A minibinder for the ribonuclease P protein component

The starting design is a helical binder of 64 residues, modelled against the ribonuclease P protein component from Microbacteriaceae.

Starting design: MDEDVREFVREMQRIEKEFREIRREYGDDEEAILEVLRRRAERFLDIFESLEEAVELFFKVVGQ

Target: MLARRNRLTTGEEYRSTVRRGRRFVGPHTVTYIRASDSSDARFGFIVAKNVGGAVVRNRVRRRLKAASYDLLPAVSGGLDVVVRALPGASSQPYGVLFDELSTSLRKGSVLA

Modelled complex:
Amino acid sequence: MLARRNRLTTGEEYRSTVRRGRRFVGPHTVTYIRASDSSDARFGFIVAKNVGGAVVRNRVRRRLKAASYDLLPAVSGGLDVVVRALPGASSQPYGVLFDELSTSLRKGSVLA
Amino acid sequence: MDEDVREFVREMQRIEKEFREIRREYGDDEEAILEVLRRRAERFLDIFESLEEAVELFFKVVGQ
């Protein structure tokens, strides 16, 4: 579970990250990465209604949170990251979502 | 910015505005605030995974 210090929380934090961040598109996710002044890496998650019903969206959100938590030790500090699920993400195994996030972070040069 | 991202941000900002209105109505009455948030939880769980996440946002927005 992501600690509070590693979570984006406000709409403006999400908007700023998506608007000003670098964008990395995967088959089932889009990842936005923006440098920040904080010492921590912070993650936010967008799972819109086009992904599925509420139960499905919560499961996808939890999987993306878990993937972010598992990658966190290798992620640079000083970042805001938003991970957006695309339609079809709900039918993918956890490992596929994990590999997509890992690939996006690596392309963003933020993995050690 | 994609339409689903815009809609998500709009929904978050709408909720933040509602939180400021709740704070204005109940002031520092934390017990009353938590009860109001619990009663409205259904509207927030479309955006948040849990009531705990909604409560975290509430106190961040209102400067606690």

The binder's first helix lies along a partly hydrophobic target surface that includes Tyr14, Val18 and Ile46. Its third helix and the preceding loop present acidic side chains to the target's arginines and Lys65.

All structures and binding outcomes here are computed; none comes from an experiment. Each mutant is built on the working design, the best so far, and compared with it. Swaps always refer to binder residues.

What do V9E, M12L, E16R and E49Q do together?

Result: Predicted binding is weaker, and the model cannot place the mutant reliably. Binder Val9, Met12 and Glu16 normally meet the target between Thr10 and Arg15, so that patch may be disturbed. Glutamine at 49 also lacks the charge that pairs with target Arg62 and Lys65.

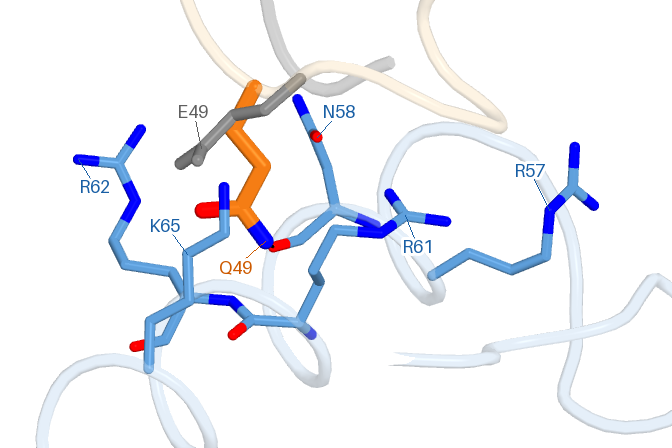
E49Q near target Arg61, Arg62 and Lys65, with the old side chain gray, the new one orange and target residues blue. Only one of the repeated predictions is pictured each time, with dashes for its possible hydrogen bonds; a bond that most other predictions lack is treated as absent in the text.

How does a mutant with F8M, E16L and L57I fare?

Result: It ranks lower, with an uncertain pose. Methionine replaces the ring resting on target Tyr14 and Ile46, and leucine cannot make Glu16's hydrogen bond to the target's Gly11 backbone. Either could matter, as could reshaping residue 57.

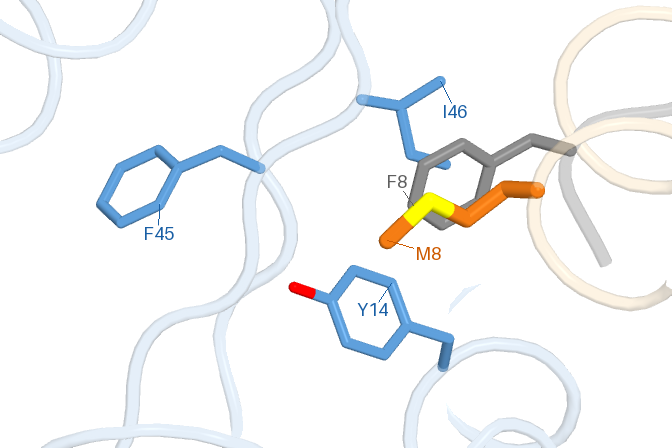
F8M beside target Tyr14, Phe45 and Ile46.

What if E16L comes with E53N and L57F?

Result: The mutant ranks lower and finds no dependable pose. Besides giving up the acid at 16, it neutralizes the salt-bridge partner of target Lys65 and enlarges the side chain against target Thr9 and Thr10.

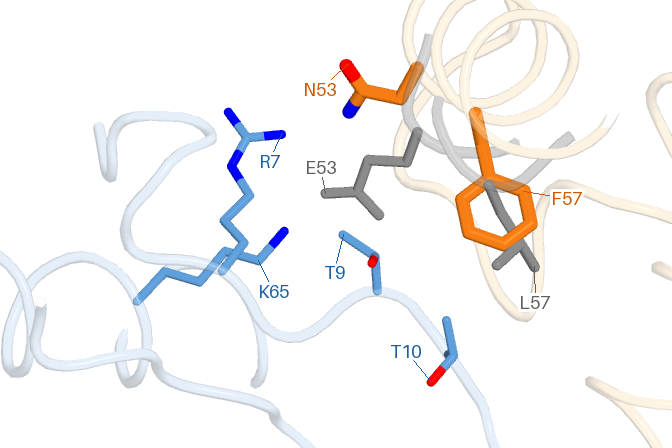
L57F and E53N with target Thr9, Thr10 and Lys65.

What follows from V9Q, M12G and E16H, all in the first helix?

Result: Predicted binding weakens, and placement is unreliable. Glycine removes the methionine side chain that covers target Thr10, Gly11 and Tyr14, and it tends to loosen helices. The other swaps may contribute.

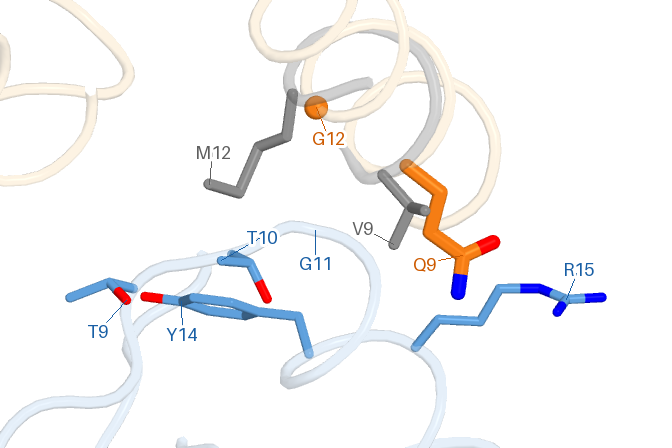
M12G and V9Q, overlaid on the working design's pose, near target Gly11, Tyr14 and Arg15.

How do F8G, V9A, L57F and K60L compare?

Result: They rank lower, leaving the binder's position in doubt. The first two strip hydrophobic bulk from the first helix. Leucine at 60 can supply neither lysine's hydrogen bond to target Thr9 nor its salt bridge with target Glu13.

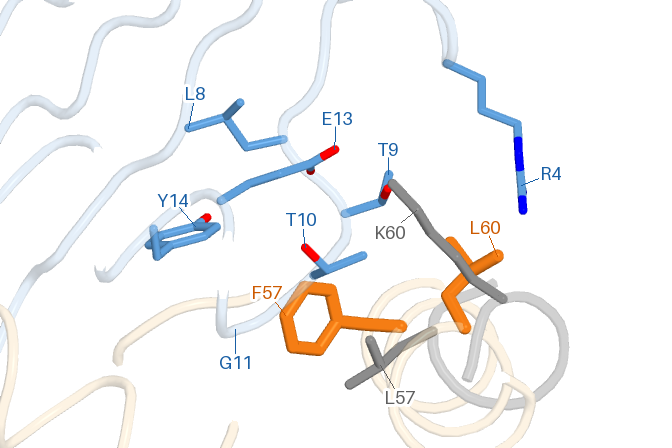
K60L and L57F near target Thr9, Thr10 and Glu13.

What happens with Q13N, D46E, E49R and K60E?

Result: Weaker binding is predicted, without a trustworthy pose. Two charges are reversed: Arg49 would face target Arg62 and Lys65, and Glu60 would face target Glu13. Repulsion is a plausible cause.

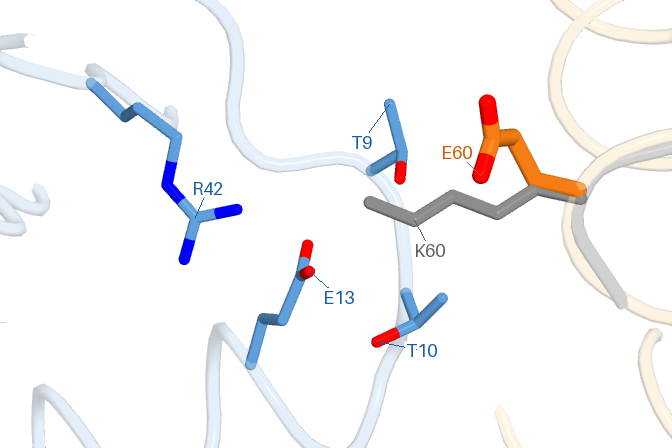
K60E, overlaid on the working design's pose, near target Thr9, Glu13 and Arg42.

What is the effect of D2P, F8Y and K60R?

Result: Predicted binding is stronger, and this becomes the working design. Binder Tyr8 hydrogen-bonds to the target's Phe45 backbone, which phenylalanine's side chain cannot do, and lies against Ile46, Val47 and Ala48. Binder Arg60 keeps the bond to target Thr9 and reaches Arg4, despite their like charge, but loses the Glu13 pairing. Pro2 still touches target Arg84, without aspartate's salt bridges. The credit cannot be divided among the three.

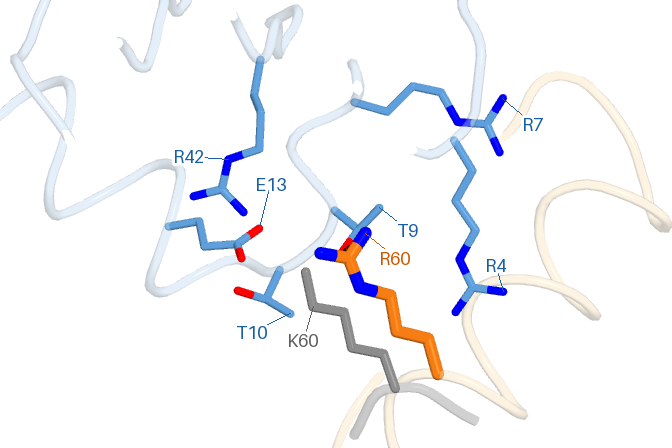
K60R among target Arg4, Thr9, Glu13 and Arg42.

Where do D4H, Y8F, F48N and L57P lead?

Result: The mutant ranks far lower and cannot be positioned with confidence. It loses Tyr8's hydroxyl and the acid that pairs with target Arg84. Proline at 57 may also distort the third helix.

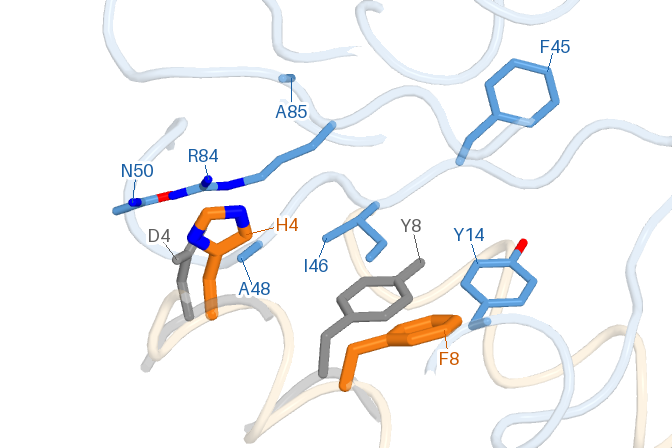
Y8F and D4H, overlaid on the working design's pose, near target Phe45, Ile46 and Arg84.

What about E30V, E49D and E56D?

Result: Predicted binding is about level, so the swaps are not kept. The shorter acids still find positive partners: Asp49 pairs with target Arg61 as well as Lys65, and Asp56 with Arg4 in place of Arg7. Position 30 has no lasting contact either way.

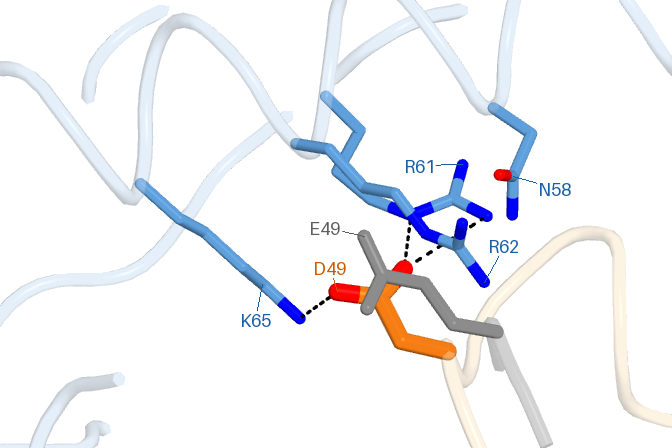
E49D among target Arg61, Arg62 and Lys65.

How does the design respond to Y8W, D46V and R60K?

Result: It ranks lower. Tryptophan covers target Tyr14 and Ile46 through Ala48 but makes no bond to the Phe45 backbone. Val46 forfeits salt bridges with target Lys49 and Arg57, and Lys60 no longer rests against Arg4. These losses may outweigh the larger ring.

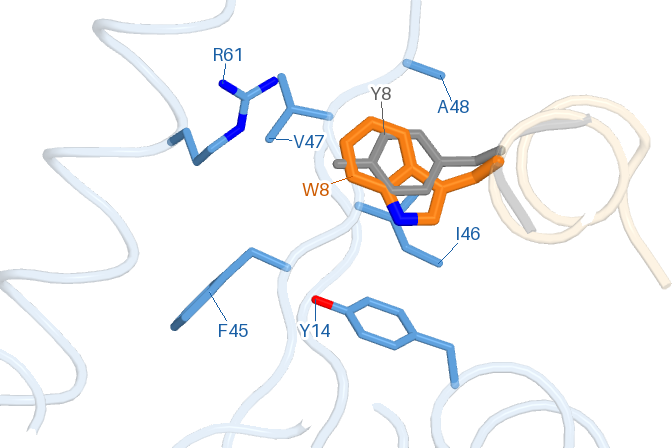
Y8W beside target Tyr14, Phe45, Ile46 and Ala48.

What comes of I47E, F48W and L57V?

Result: The ranking is essentially unchanged, and the working design stays. Binder positions 47 and 48, in the loop, hardly reach the target, and valine sits on target Thr9 as leucine does. Binder Arg60 gains a bond to the target's Arg7 backbone, with no evident benefit.

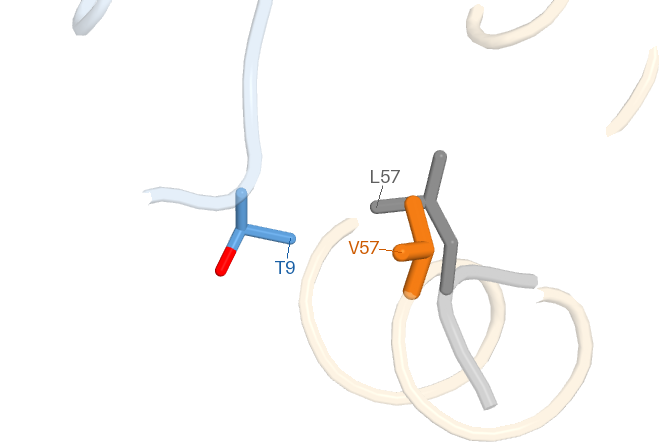
L57V beside target Thr9.

What if I47E, E49D, E56D and L57V are combined?

Result: Stronger binding is predicted, and all four are carried forward. Asp49 now pairs with target Arg61, Arg62 and Lys65, and Asp56 with both Arg4 and Arg7. Glu47 and Val57 only graze the target. Each swap has appeared in a mutant that ranked level, so the gain seems to depend on the combination, perhaps through better seating of the acids.

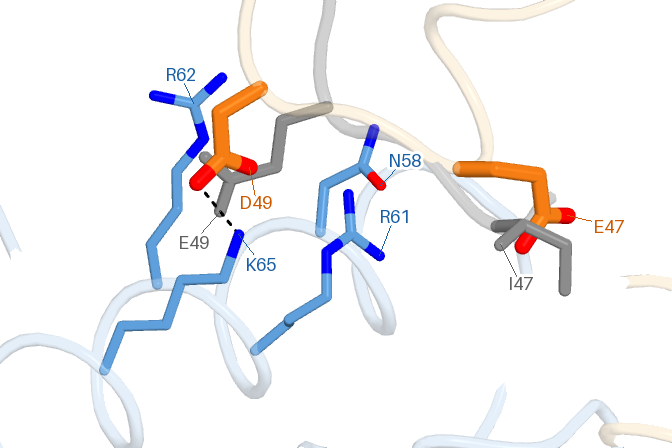
E49D and I47E near target Arg61, Arg62 and Lys65.

How do Q13L, F44Y and L51I perform?

Result: Predicted binding hardly moves, and none is adopted. Binder Leu13 settles against target Gly11, which glutamine only brushes, while positions 44 and 51 remain without stable target contacts.

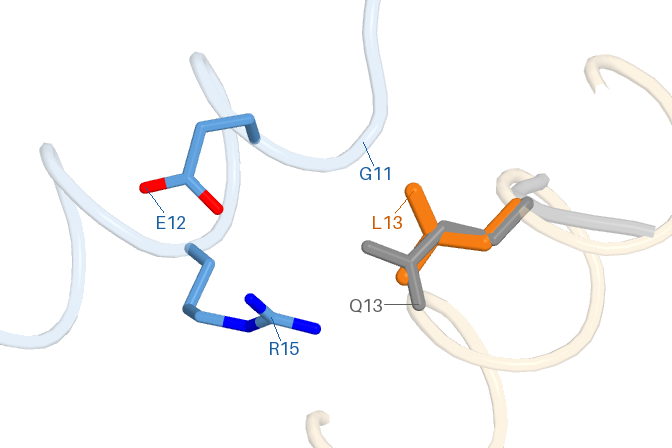
Q13L near target Gly11, Glu12 and Arg15.

What if Q13L comes with L45P and F48W?

Result: This mutant ranks far higher and becomes the working design. Leu13 again meets target Gly11, and the unchanged binder Glu52 gains salt bridges with target Arg4 and Arg7. Neither Pro45 nor Trp48 keeps hold of the target. Proline might stiffen the loop and help position the third helix, but no mutant isolates it, and the swapped residues' own contacts do not explain so large a gain.

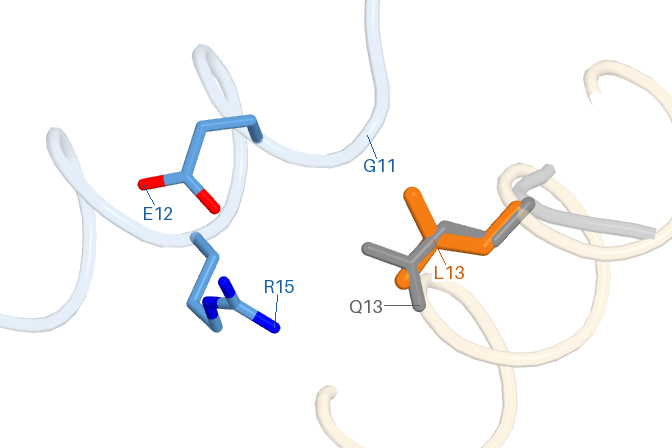
Q13L with target Gly11, Glu12 and Arg15.

What do Y8M, E16K, E52R and R60M bring?

Result: Predicted binding is far weaker, with no reliable pose. The side chains that bond to the target backbone from positions 8, 16 and 60 are all replaced. Arg52 would also put a positive charge against target Arg4 and Arg7.

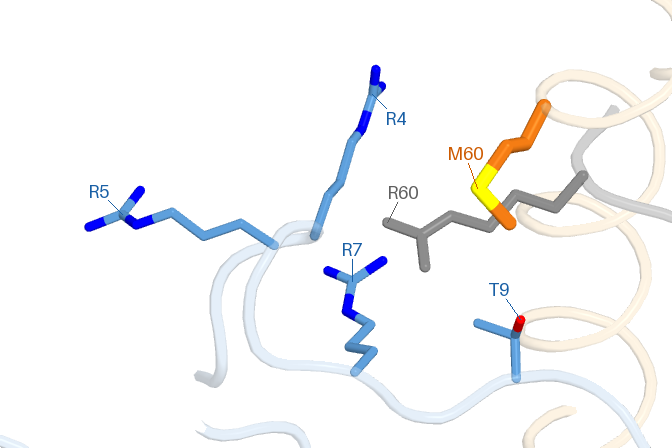
R60M, overlaid on the working design's pose, near target Arg4, Arg7 and Thr9.

How do P2Q, E53R, D56P and R60Q turn out?

Result: The mutant ranks far lower, and its placement is uncertain. Arg53 would likely repel target Lys65. Pro56 removes the acid paired with target Arg7 and may kink the helix, while the shorter Gln60 may miss the backbone that arginine reaches.

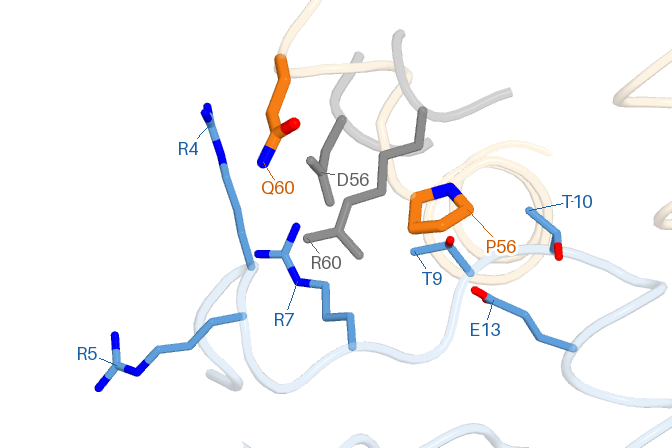
R60Q and D56P, overlaid on the working design's pose, near target Arg4, Arg7 and Thr9.

What happens with Y8F, M12A and V57F?

Result: Far weaker binding is predicted. Binder Phe8 returns to target Tyr14 and Ile46, without the Phe45 backbone bond. Ala12 only skims target Gly11, Phe57 loses touch with Thr9, and Glu52's salt bridges disappear. Both helices seem to lose their grip, though no single swap can be blamed.

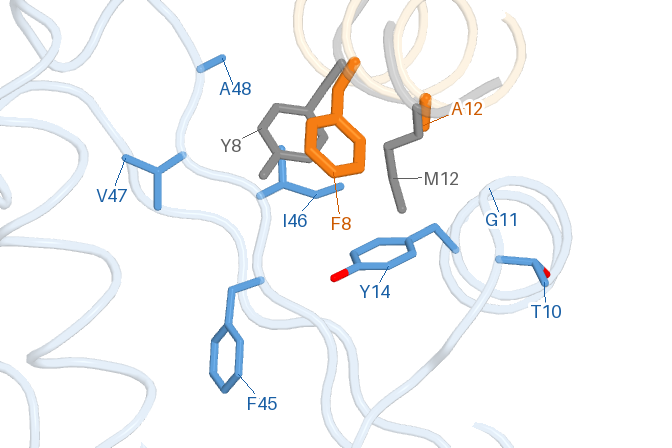
Y8F and M12A near target Gly11, Tyr14, Phe45 and Ile46.

The best design overall carries D2P, F8Y, Q13L, L45P, I47E, F48W, E49D, E56D, L57V and K60R. It ranks far higher than the start, and its predicted interface is confident.

Final design: MPEDVREYVREMLRIEKEFREIRREYGDDEEAILEVLRRRAERFPDEWDSLEEAVDVFFRVVGQ

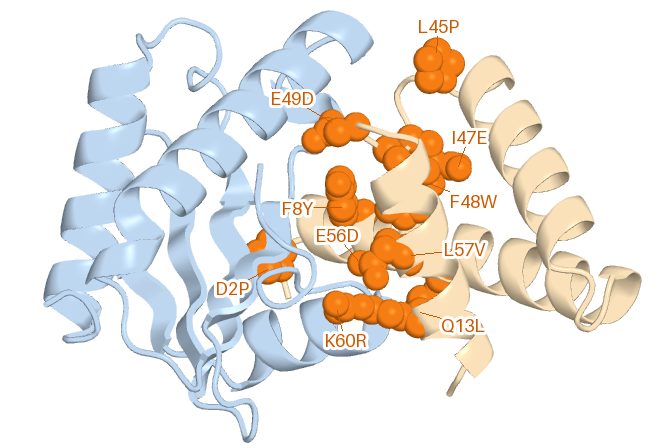
The final complex, with the target pale blue, the binder pale orange and the changed side chains as orange spheres.

What does this target want? Because the swaps come in groups, each preference is an inference. Along the binder's first helix, the predictions favor tyrosine at 8, packing near target Ile46 while bonding to the Phe45 backbone. They favor hydrophobic side chains at 5, 9, 12 and 13, especially methionine at 12 over target Tyr14, with acids at 4 and 16 for target Arg84 and the Gly11 backbone.

In the loop and third helix, they favor acids at 49 and 53 for target Arg61, Arg62 and Lys65, and at 52 and 56 for Arg4 and Arg7. The best design also keeps Asp46 against target Asn58, a compact Val57 on Thr9, and Arg60 bonding to the backbone of Arg4 and Arg7, behind a loop containing Pro45 and Trp48.

The predictions argue against positive charges at 16, 49, 52 or 53, losing the tyrosine at 8, shrinking residue 12, phenylalanine at 57, and proline within the third helix.